# Substitutions in a minibinder against secretion system protein E

The target was secretion system protein E from a Myxococcaceae bacterium.

Target sequence: MGLFSNVFGGGEEYAPLDPSDAAAARIAAQRAALQEMAGRVRDRLELVPAEEMVLLFVGQPPDRFRVAWLTDGDEHNFKGLLCEKGITERDLQRISEFLRVAYERHQREPRFTTMLAGRKLTVSPGPLMISIARS

Starting binder: DVEIDIKELVKSRSGYNVLIRFALELLEAIASTDDEELREIADRFLDLMERFFEAVREEEKNGGESGEEELIEIFRELLELYREMEEEKKKEQ

Predicted starting complex, target first:
């Protein structure tokens, strides 16, 4: 009966992302940048939508992948950061390891599919809203 | 006045994504300035994140329950360091 779980959504292996989910709104906020990236990058893309950022795993995490993140309609990546002063290769290696461990710990949690730029993309949603307020 | 359910966050993908987002924000901040205080905060944050993920791995080996308090404590410290970063960024701006 292990095959029963593979019929949801019709896309690759995951159900469609509920359009009312906060993750859908977060993806929509970066739509233009995502469309440009998805049209240019052939590798598998897995989206981790956050409040003001969409993190992307590009490739085959946790084994072989690279990372991008989209903020304010722009694409950022480690190659760009490495060109900035004050950022070391060790800094980026540490972040990469954090991402790998986080991915491995939660790789069996639910994922969903969304359509963008004619492609079915994987979404690893989660509420990233931390309400930090003083009253 | 601020209520955060850290127990829920340390068990969730959302909590890990928050820490990663904070780390990326921190790296972008130090890339845009020569502020030594921000660099020190960044170094402490990255060191604590290493401790956090080491504790995550140890908690997984031990079946989960005994390590949760350590995860919560480190996560709370990470949130305090993030607040220190935000305050320092305001001084630079």
């Amino acid at each position: 009966m292990g095959l029963f779980s593979n019929v949801f959504g019709g896309g690759e292996e995951y159900a469609p992302l509920d359009p009312s989910d906060a993750a859908a709104a977060r993806i929509a906020a970066q739509r233009a940048a995502l469309q440009e990236m998805a049209g240019r990058v052939r590798d598998r893309l897995e989206l981790v939508p956050a409040e003001e950022m969409v993190l992307l795993f590009v490739g085959q995490p946790p084994d072989r992948f690279r990372v991008a993140w989209l903020t304010d309609g722009d694409e950022h990546n480690f190659k760009g950061l490495l060109c900035e002063k004050g950022i070391t290769e060790r800094d980026l290696q540490r972040i990469s390891e954090f991402l790998r461990v986080a991915y491995e710990r939660h790789q069996r949690e639910p994922r969903f599919t969304t359509m963008l730029a004619g492609r079915k993309l994987t979404v690893s949603p989660g509420p990233l809203m931390i309400s930090i307020a003083r009253s | 006045d601020v209520e955060i359910d850290i127990k829920e966050l340390v068990k969730s993908r959302s909590g890990y994504n928050v820490l990663i987002r904070f780390a990326l924000e921190l790296l972008e901040a130090i890339a845009s300035t020569d502020d030594e205080e921000l660099r020190e905060i960044a170094d402490r944050f990255l060191d604590l994140m290493e401790r956090f993920f080491e504790a995550v791995r140890e908690e997984e080996k031990n079946g989960g329950e005994s390590g949760e308090e350590e995860l919560i404590e480190i996560f709370r410290e990470l949130l305090e360091l993030y607040r220190e970063m935000e305050e320092e960024k305001k001084k630079e701006q």

All structures and outcomes described here are unverified predictions from a structural model, not measurements.

## The amino terminus and third helix

The first design combined Asp1Glu and Glu59His. Binder Asp1 had rested against target Ser135, and Glu59, in the third helix, had formed a salt bridge with target Arg105. With both substitutions, the binder likely ranked alongside the starting sequence, which remained the current lead. Neither new residue held a steady contact, so both original interactions seemed dispensable, perhaps because binder Glu60 also paired with Arg105.

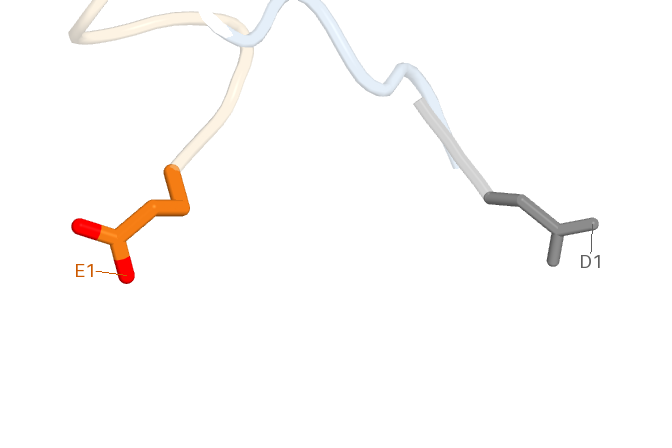
Asp1Glu, with the old binder overlaid on the new pose and the old side chain gray and the new one orange; target residues, blue in these close-ups, are too distant to appear. These views use one predicted model apiece and draw its polar contacts as dashes; the discussion ignores those that don't recur across predictions.

Glu50Asp shortened a third-helix side chain that paired with target Arg94 and lay against Phe98. In the model, this impaired binding. Asp50 kept the salt bridge but no longer reached Phe98, suggesting that glutamate's extra methylene mattered as well as its charge.

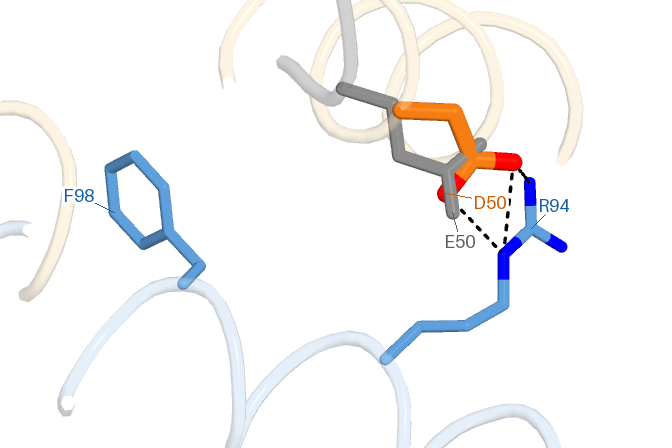
Glu50Asp with target Arg94 and Phe98.

## Along the second helix

Ser14Lys replaced a small residue that touched Pro127 in a target loop. So edited, the binder was expected to bind less strongly. Lys14 still touched Pro127, and the contacts offered no clear explanation, although the long, charged side chain gained no acidic partner.

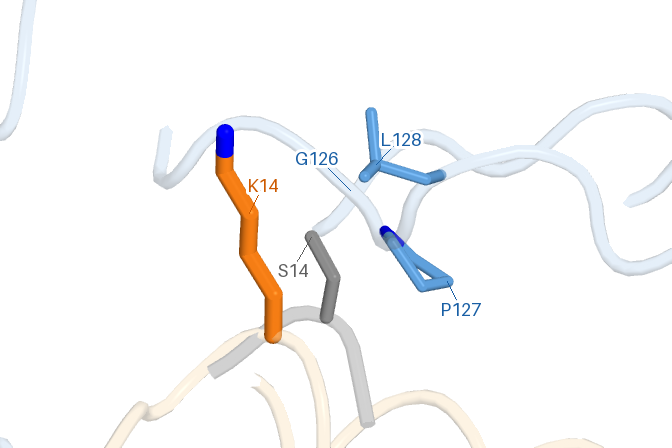
Ser14Lys beside target Gly126, Pro127 and Leu128.

Ala23Phe enlarged a residue that sat against Ile95 on a target helix. Evaluating it suggested far poorer binding, and the complex could not be modeled with confidence. Probably the two helices approached too closely here to accommodate a ring.

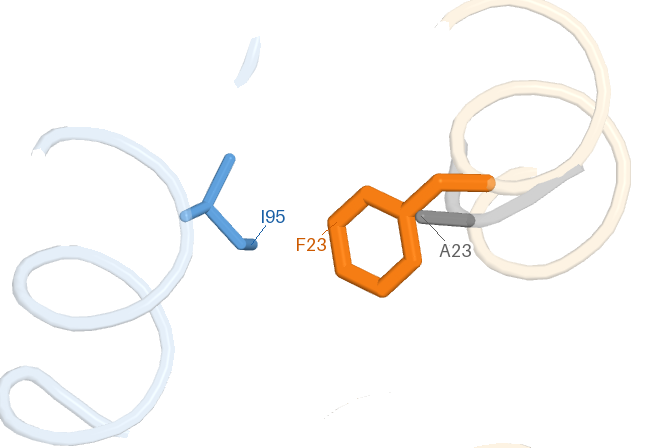
Ala23Phe with target Ile95.

Arg13Gly removed a side chain that touched target His106, Glu109 and Ser124, formed a salt bridge with Glu109, and hydrogen-bonded to the backbone of Pro110 and Pro125. With glycine, the binder likely ranked level with the current lead, which was retained. Gly13 made only a backbone hydrogen bond to His106. The arginine's polar contacts may have been offset by the cost of shedding water and by its proximity to the positive target Arg111.

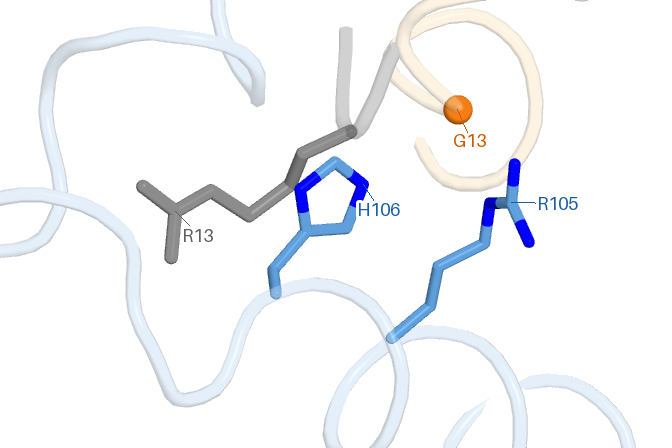
Arg13Gly near target Arg105 and His106, with the old binder overlaid on the new pose.

The next design paired Ser14Trp, at the position touching target Pro127, with Arg83Trp in the fourth helix, where the arginine had only grazed target Ile132. Modeled together, they appeared to leave binding about the same, and neither was kept. Trp14 spread over target Gly126, Pro127 and Ile130, and Trp83 over Ile132 and Arg134, while binder Val18 lost contact with Ile130. Covering more of this edge brought no evident net benefit.

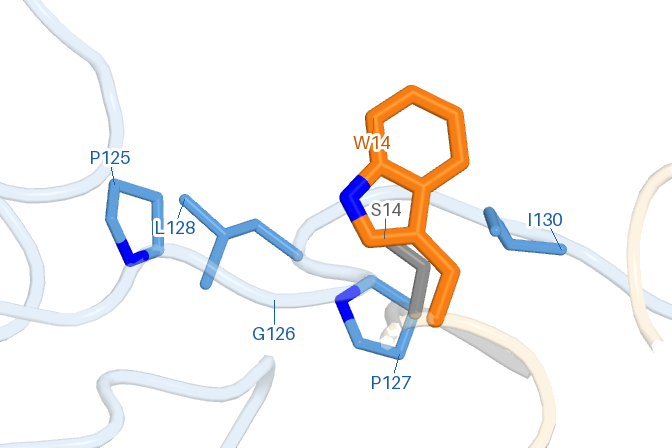
Ser14Trp with the target loop from Pro125 to Leu128 and with Ile130.

Tyr16Phe was then combined with Leu24Gln. Binder Tyr16 had lain against target Ala102, Arg105 and His106, hydrogen-bonding to Arg105, while Leu24 had nestled among target Met53, Trp69 and Ile95. This binder was predicted to bind far less strongly, and no reliable pose emerged. Placing a polar amide in a hydrophobic patch was a plausible cause, but this design alone could not separate the substitutions.

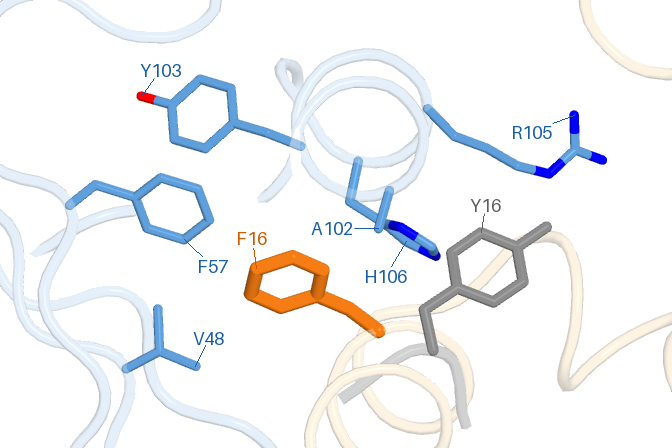
Tyr16Phe amid target residues including Ala102, Tyr103, Arg105 and His106.

Another design paired Tyr16Phe, again removing the hydroxyl beside target Arg105, with Ser32Lys, at a position lacking steady target contact. The computed result was better binding, and this became the current lead. Phe16 kept the packing on Ala102, Arg105 and His106 without the hydrogen bond, and Lys32 found no steady partner. Neither could be credited alone, but the ring evidently sufficed at position 16, which pointed to Gln24 as the likely problem in the preceding design.

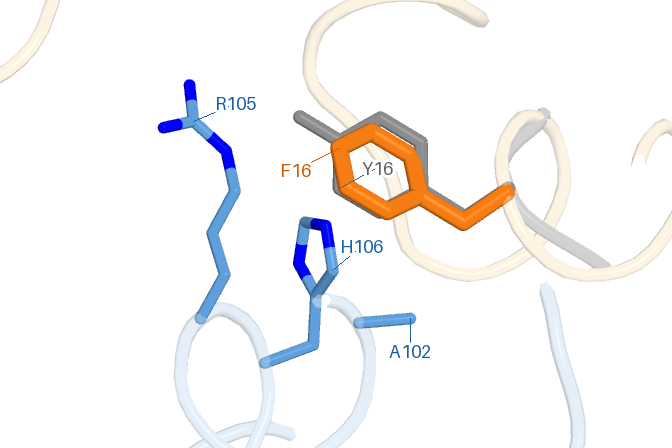
Tyr16Phe with target Ala102, Arg105 and His106.

## Around target Phe98 and Ile87

Met49Phe changed a third-helix residue that leaned on target Phe98. With this substitution, the binder likely ranked far below the current lead. Phe49 touched both Ile95 and Phe98, so the difficulty was not a lack of contact. A rigid ring may have crowded a space that flexible methionine filled comfortably.

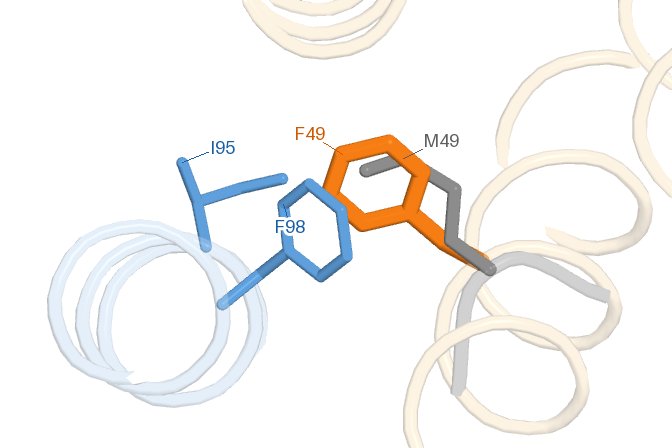
Met49Phe with target Ile95 and Phe98.

Ile30Lys altered a second-helix residue that packed against Ile87 in a target loop. In the model, it enhanced binding, and the design became the current lead. Lys30 preserved the Ile87 contact and added a salt bridge to target Asp91. Lysine probably suited this boundary because its hydrocarbon stem could cover the isoleucine while its amine reached the acid.

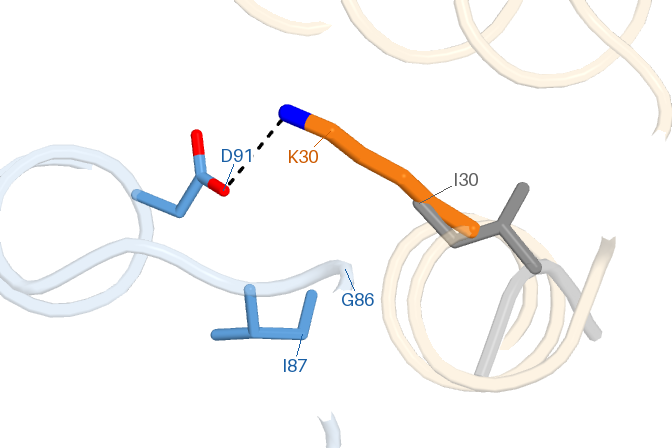
Ile30Lys with target Gly86, Ile87 and Asp91.

## The flanks of the interface

Asn17Arg and Glu28Tyr, both in the second helix, were made together. Asn17 had touched target Val48, and Glu28 had packed against target Trp69, His76 and Leu81, hydrogen-bonding to His76. Carrying both, the binder was expected to bind far more weakly. Arg17 kept Val48 and added hydrogen bonds to the backbone of target Ser124 and Pro125, but Tyr28 retained only packing on His76. Binder Arg13 also lost target Ser124, and binder Phe53 lost target Ala102. Either substitution could have been responsible.

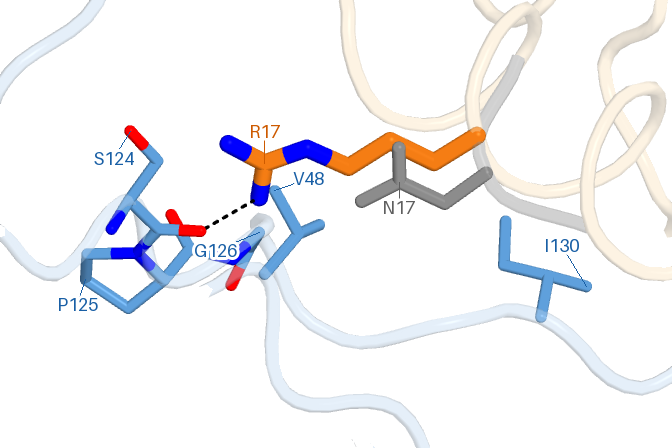
Asn17Arg with target Val48, Ser124, Pro125, Gly126 and Ile130.

Arg57Lys exchanged the third-helix partner of target Glu97 for another basic residue. The calculation suggested essentially unchanged binding, and the current lead stayed. Lys57 maintained the salt bridge, though it lay near the positive target Arg100, so either base seemed adequate.

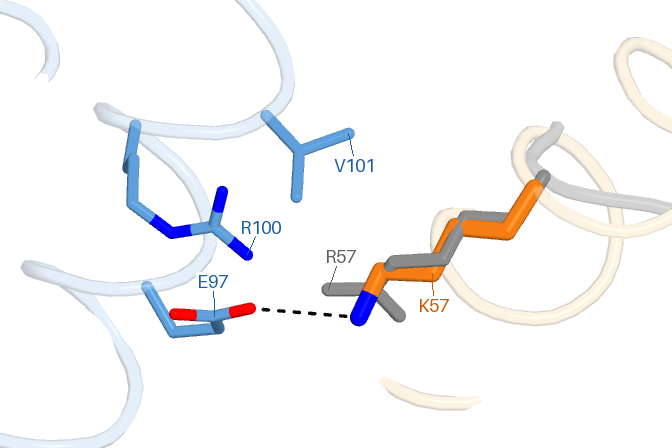
Arg57Lys with target Glu97, Arg100 and Val101.

Glu28Tyr was next tested alone, replacing the glutamate that met target Trp69, His76 and Leu81. With it, the binder likely ranked below the current lead. Tyr28 made no steady contact, suggesting that the ring could not reproduce glutamate's fit and hydrogen bonding. The loss was smaller than in the paired design, implying that Arg17 had added a penalty there despite its new hydrogen bonds.

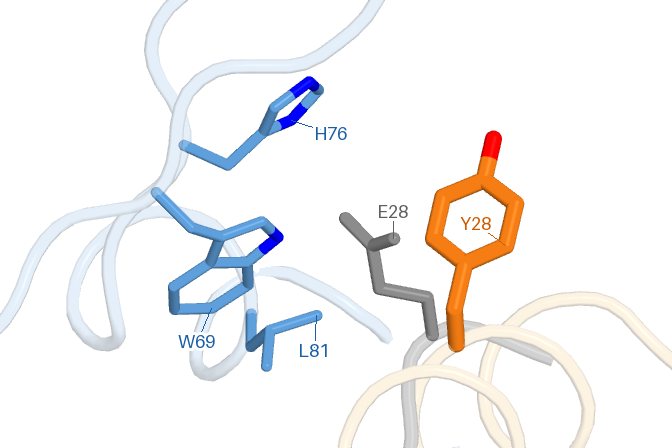
Glu28Tyr with target Trp69, His76 and Leu81.

## The target's sheet and the Asp91 region

Leu24Thr shortened the binder leucine that, in the current lead, rested on target Met53 and Trp69. Modeling indicated impaired binding. Thr24 only brushed Met53 and Leu55 and no longer packed on Trp69. Together with the earlier glutamine design, this suggested that the site needed a nonpolar side chain with leucine's reach.

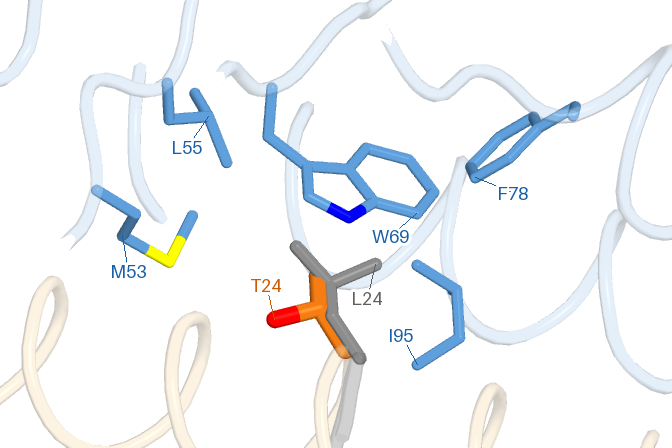
Leu24Thr with target Met53, Leu55, Trp69, Phe78 and Ile95.

Lys30Leu replaced the binder lysine that touched target Ile87 and paired with Asp91. This version was predicted to bind less strongly. Leu30 kept the packing but lost the salt bridge, and binder Glu28 lost its contacts with target His76 and Leu81. Since both isoleucine and leucine fared worse than lysine, the charge was the likely advantage.

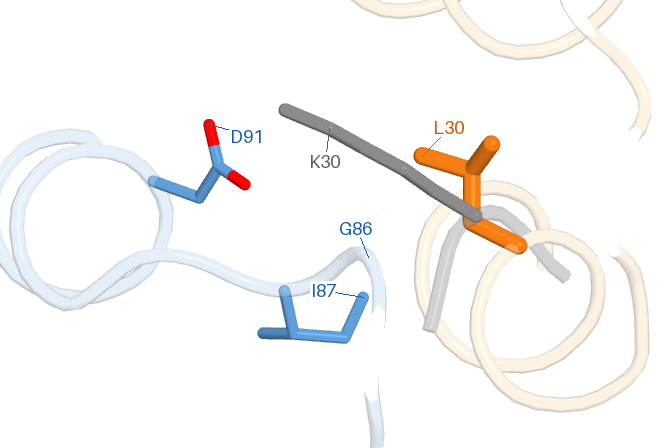
Lys30Leu with target Gly86, Ile87 and Asp91.

Leu46Lys changed a third-helix residue that packed against target Asp91 and made a hydrogen bond, involving backbone, with Arg94. The prediction was far poorer binding, with no dependable placement on the target. Although Asp91 was close, a lysine here would probably have been partly buried and near the positive Arg94. A neighboring acid was apparently not enough to justify a charge.

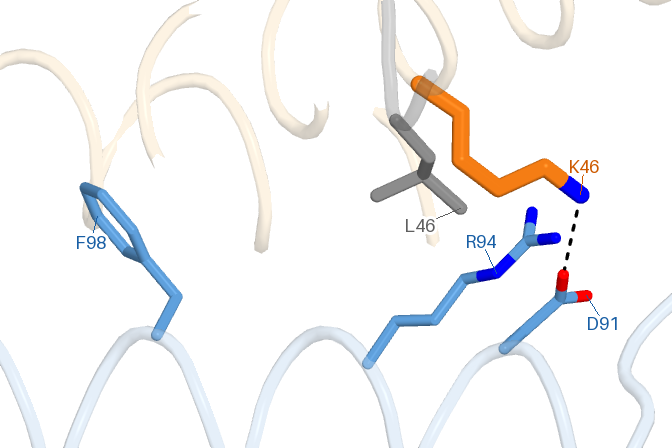
Leu46Lys with target Asp91, Arg94 and Phe98.

Arg21Phe replaced a second-helix arginine that had packed only against target Met53. With phenylalanine, the binder likely ranked above the current lead, and it took that place. Phe21 settled among target Val48, Ala50, Met53, Leu55 and Leu128. The ring probably filled a hydrophobic hollow on the target's sheet and adjoining loops that the charged arginine had used poorly.

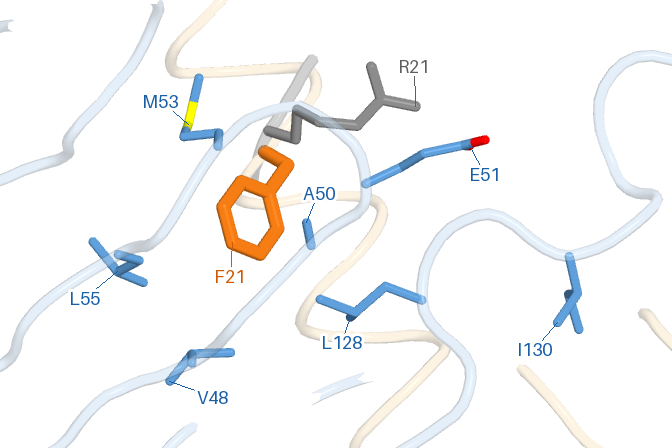
Arg21Phe with target residues including Val48, Ala50, Met53, Leu55 and Leu128.

## The complex as a whole

The best design overall carried Tyr16Phe, Arg21Phe, Ile30Lys and Ser32Lys. It was predicted to bind far better than the starting binder, with a confidently modeled interface.

Final binder: DVEIDIKELVKSRSGFNVLIFFALELLEAKAKTDDEELREIADRFLDLMERFFEAVREEEKNGGESGEEELIEIFRELLELYREMEEEKKKEQ

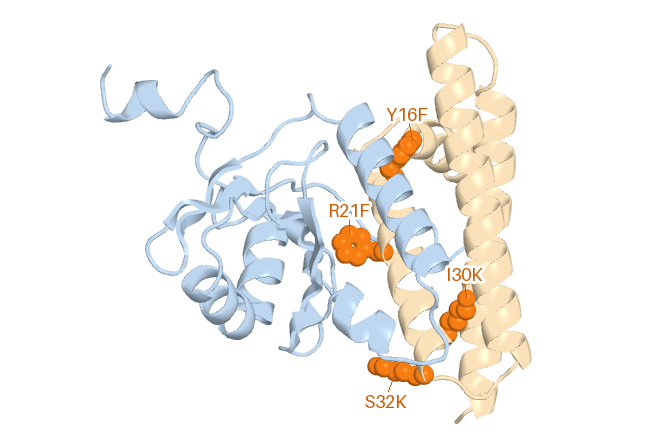
The whole final complex, with the target pale blue, the binder pale orange and side chains that differ from the start as orange spheres.

The predictions favored a hydrophobic core presented by the binder's second and third helices. They favored phenylalanine at binder position 21 for the hollow around target Val48 and Leu55, leucine at 24 against Trp69, and leucine at 46 beside Asp91. A ring at 16 covered target Ala102, Arg105 and His106 with no apparent need for a hydroxyl. Near target Ile95 and Phe98, the model preferred a small residue at 23 and flexible methionine at 49. Binder Ile20, Leu27 and Phe53 completed this surface but were never varied.

Around that core, the predictions favored charged side chains long enough to pack as well as pair: lysine at binder position 30 for target Ile87 and Asp91, glutamate at 50 for Arg94 and Phe98, and glutamate at 28 for Trp69 and His76. Either arginine or lysine served at 57, while the side chains at 1, 13 and 59 appeared to matter little. The model argued against rings at 23, 28 and 49, polar residues at 24, lysine at 14 or 46, a shorter acid at 50, and probably arginine at 17. Added contacts were predicted to help when the side chain suited both the space and the chemistry of its site.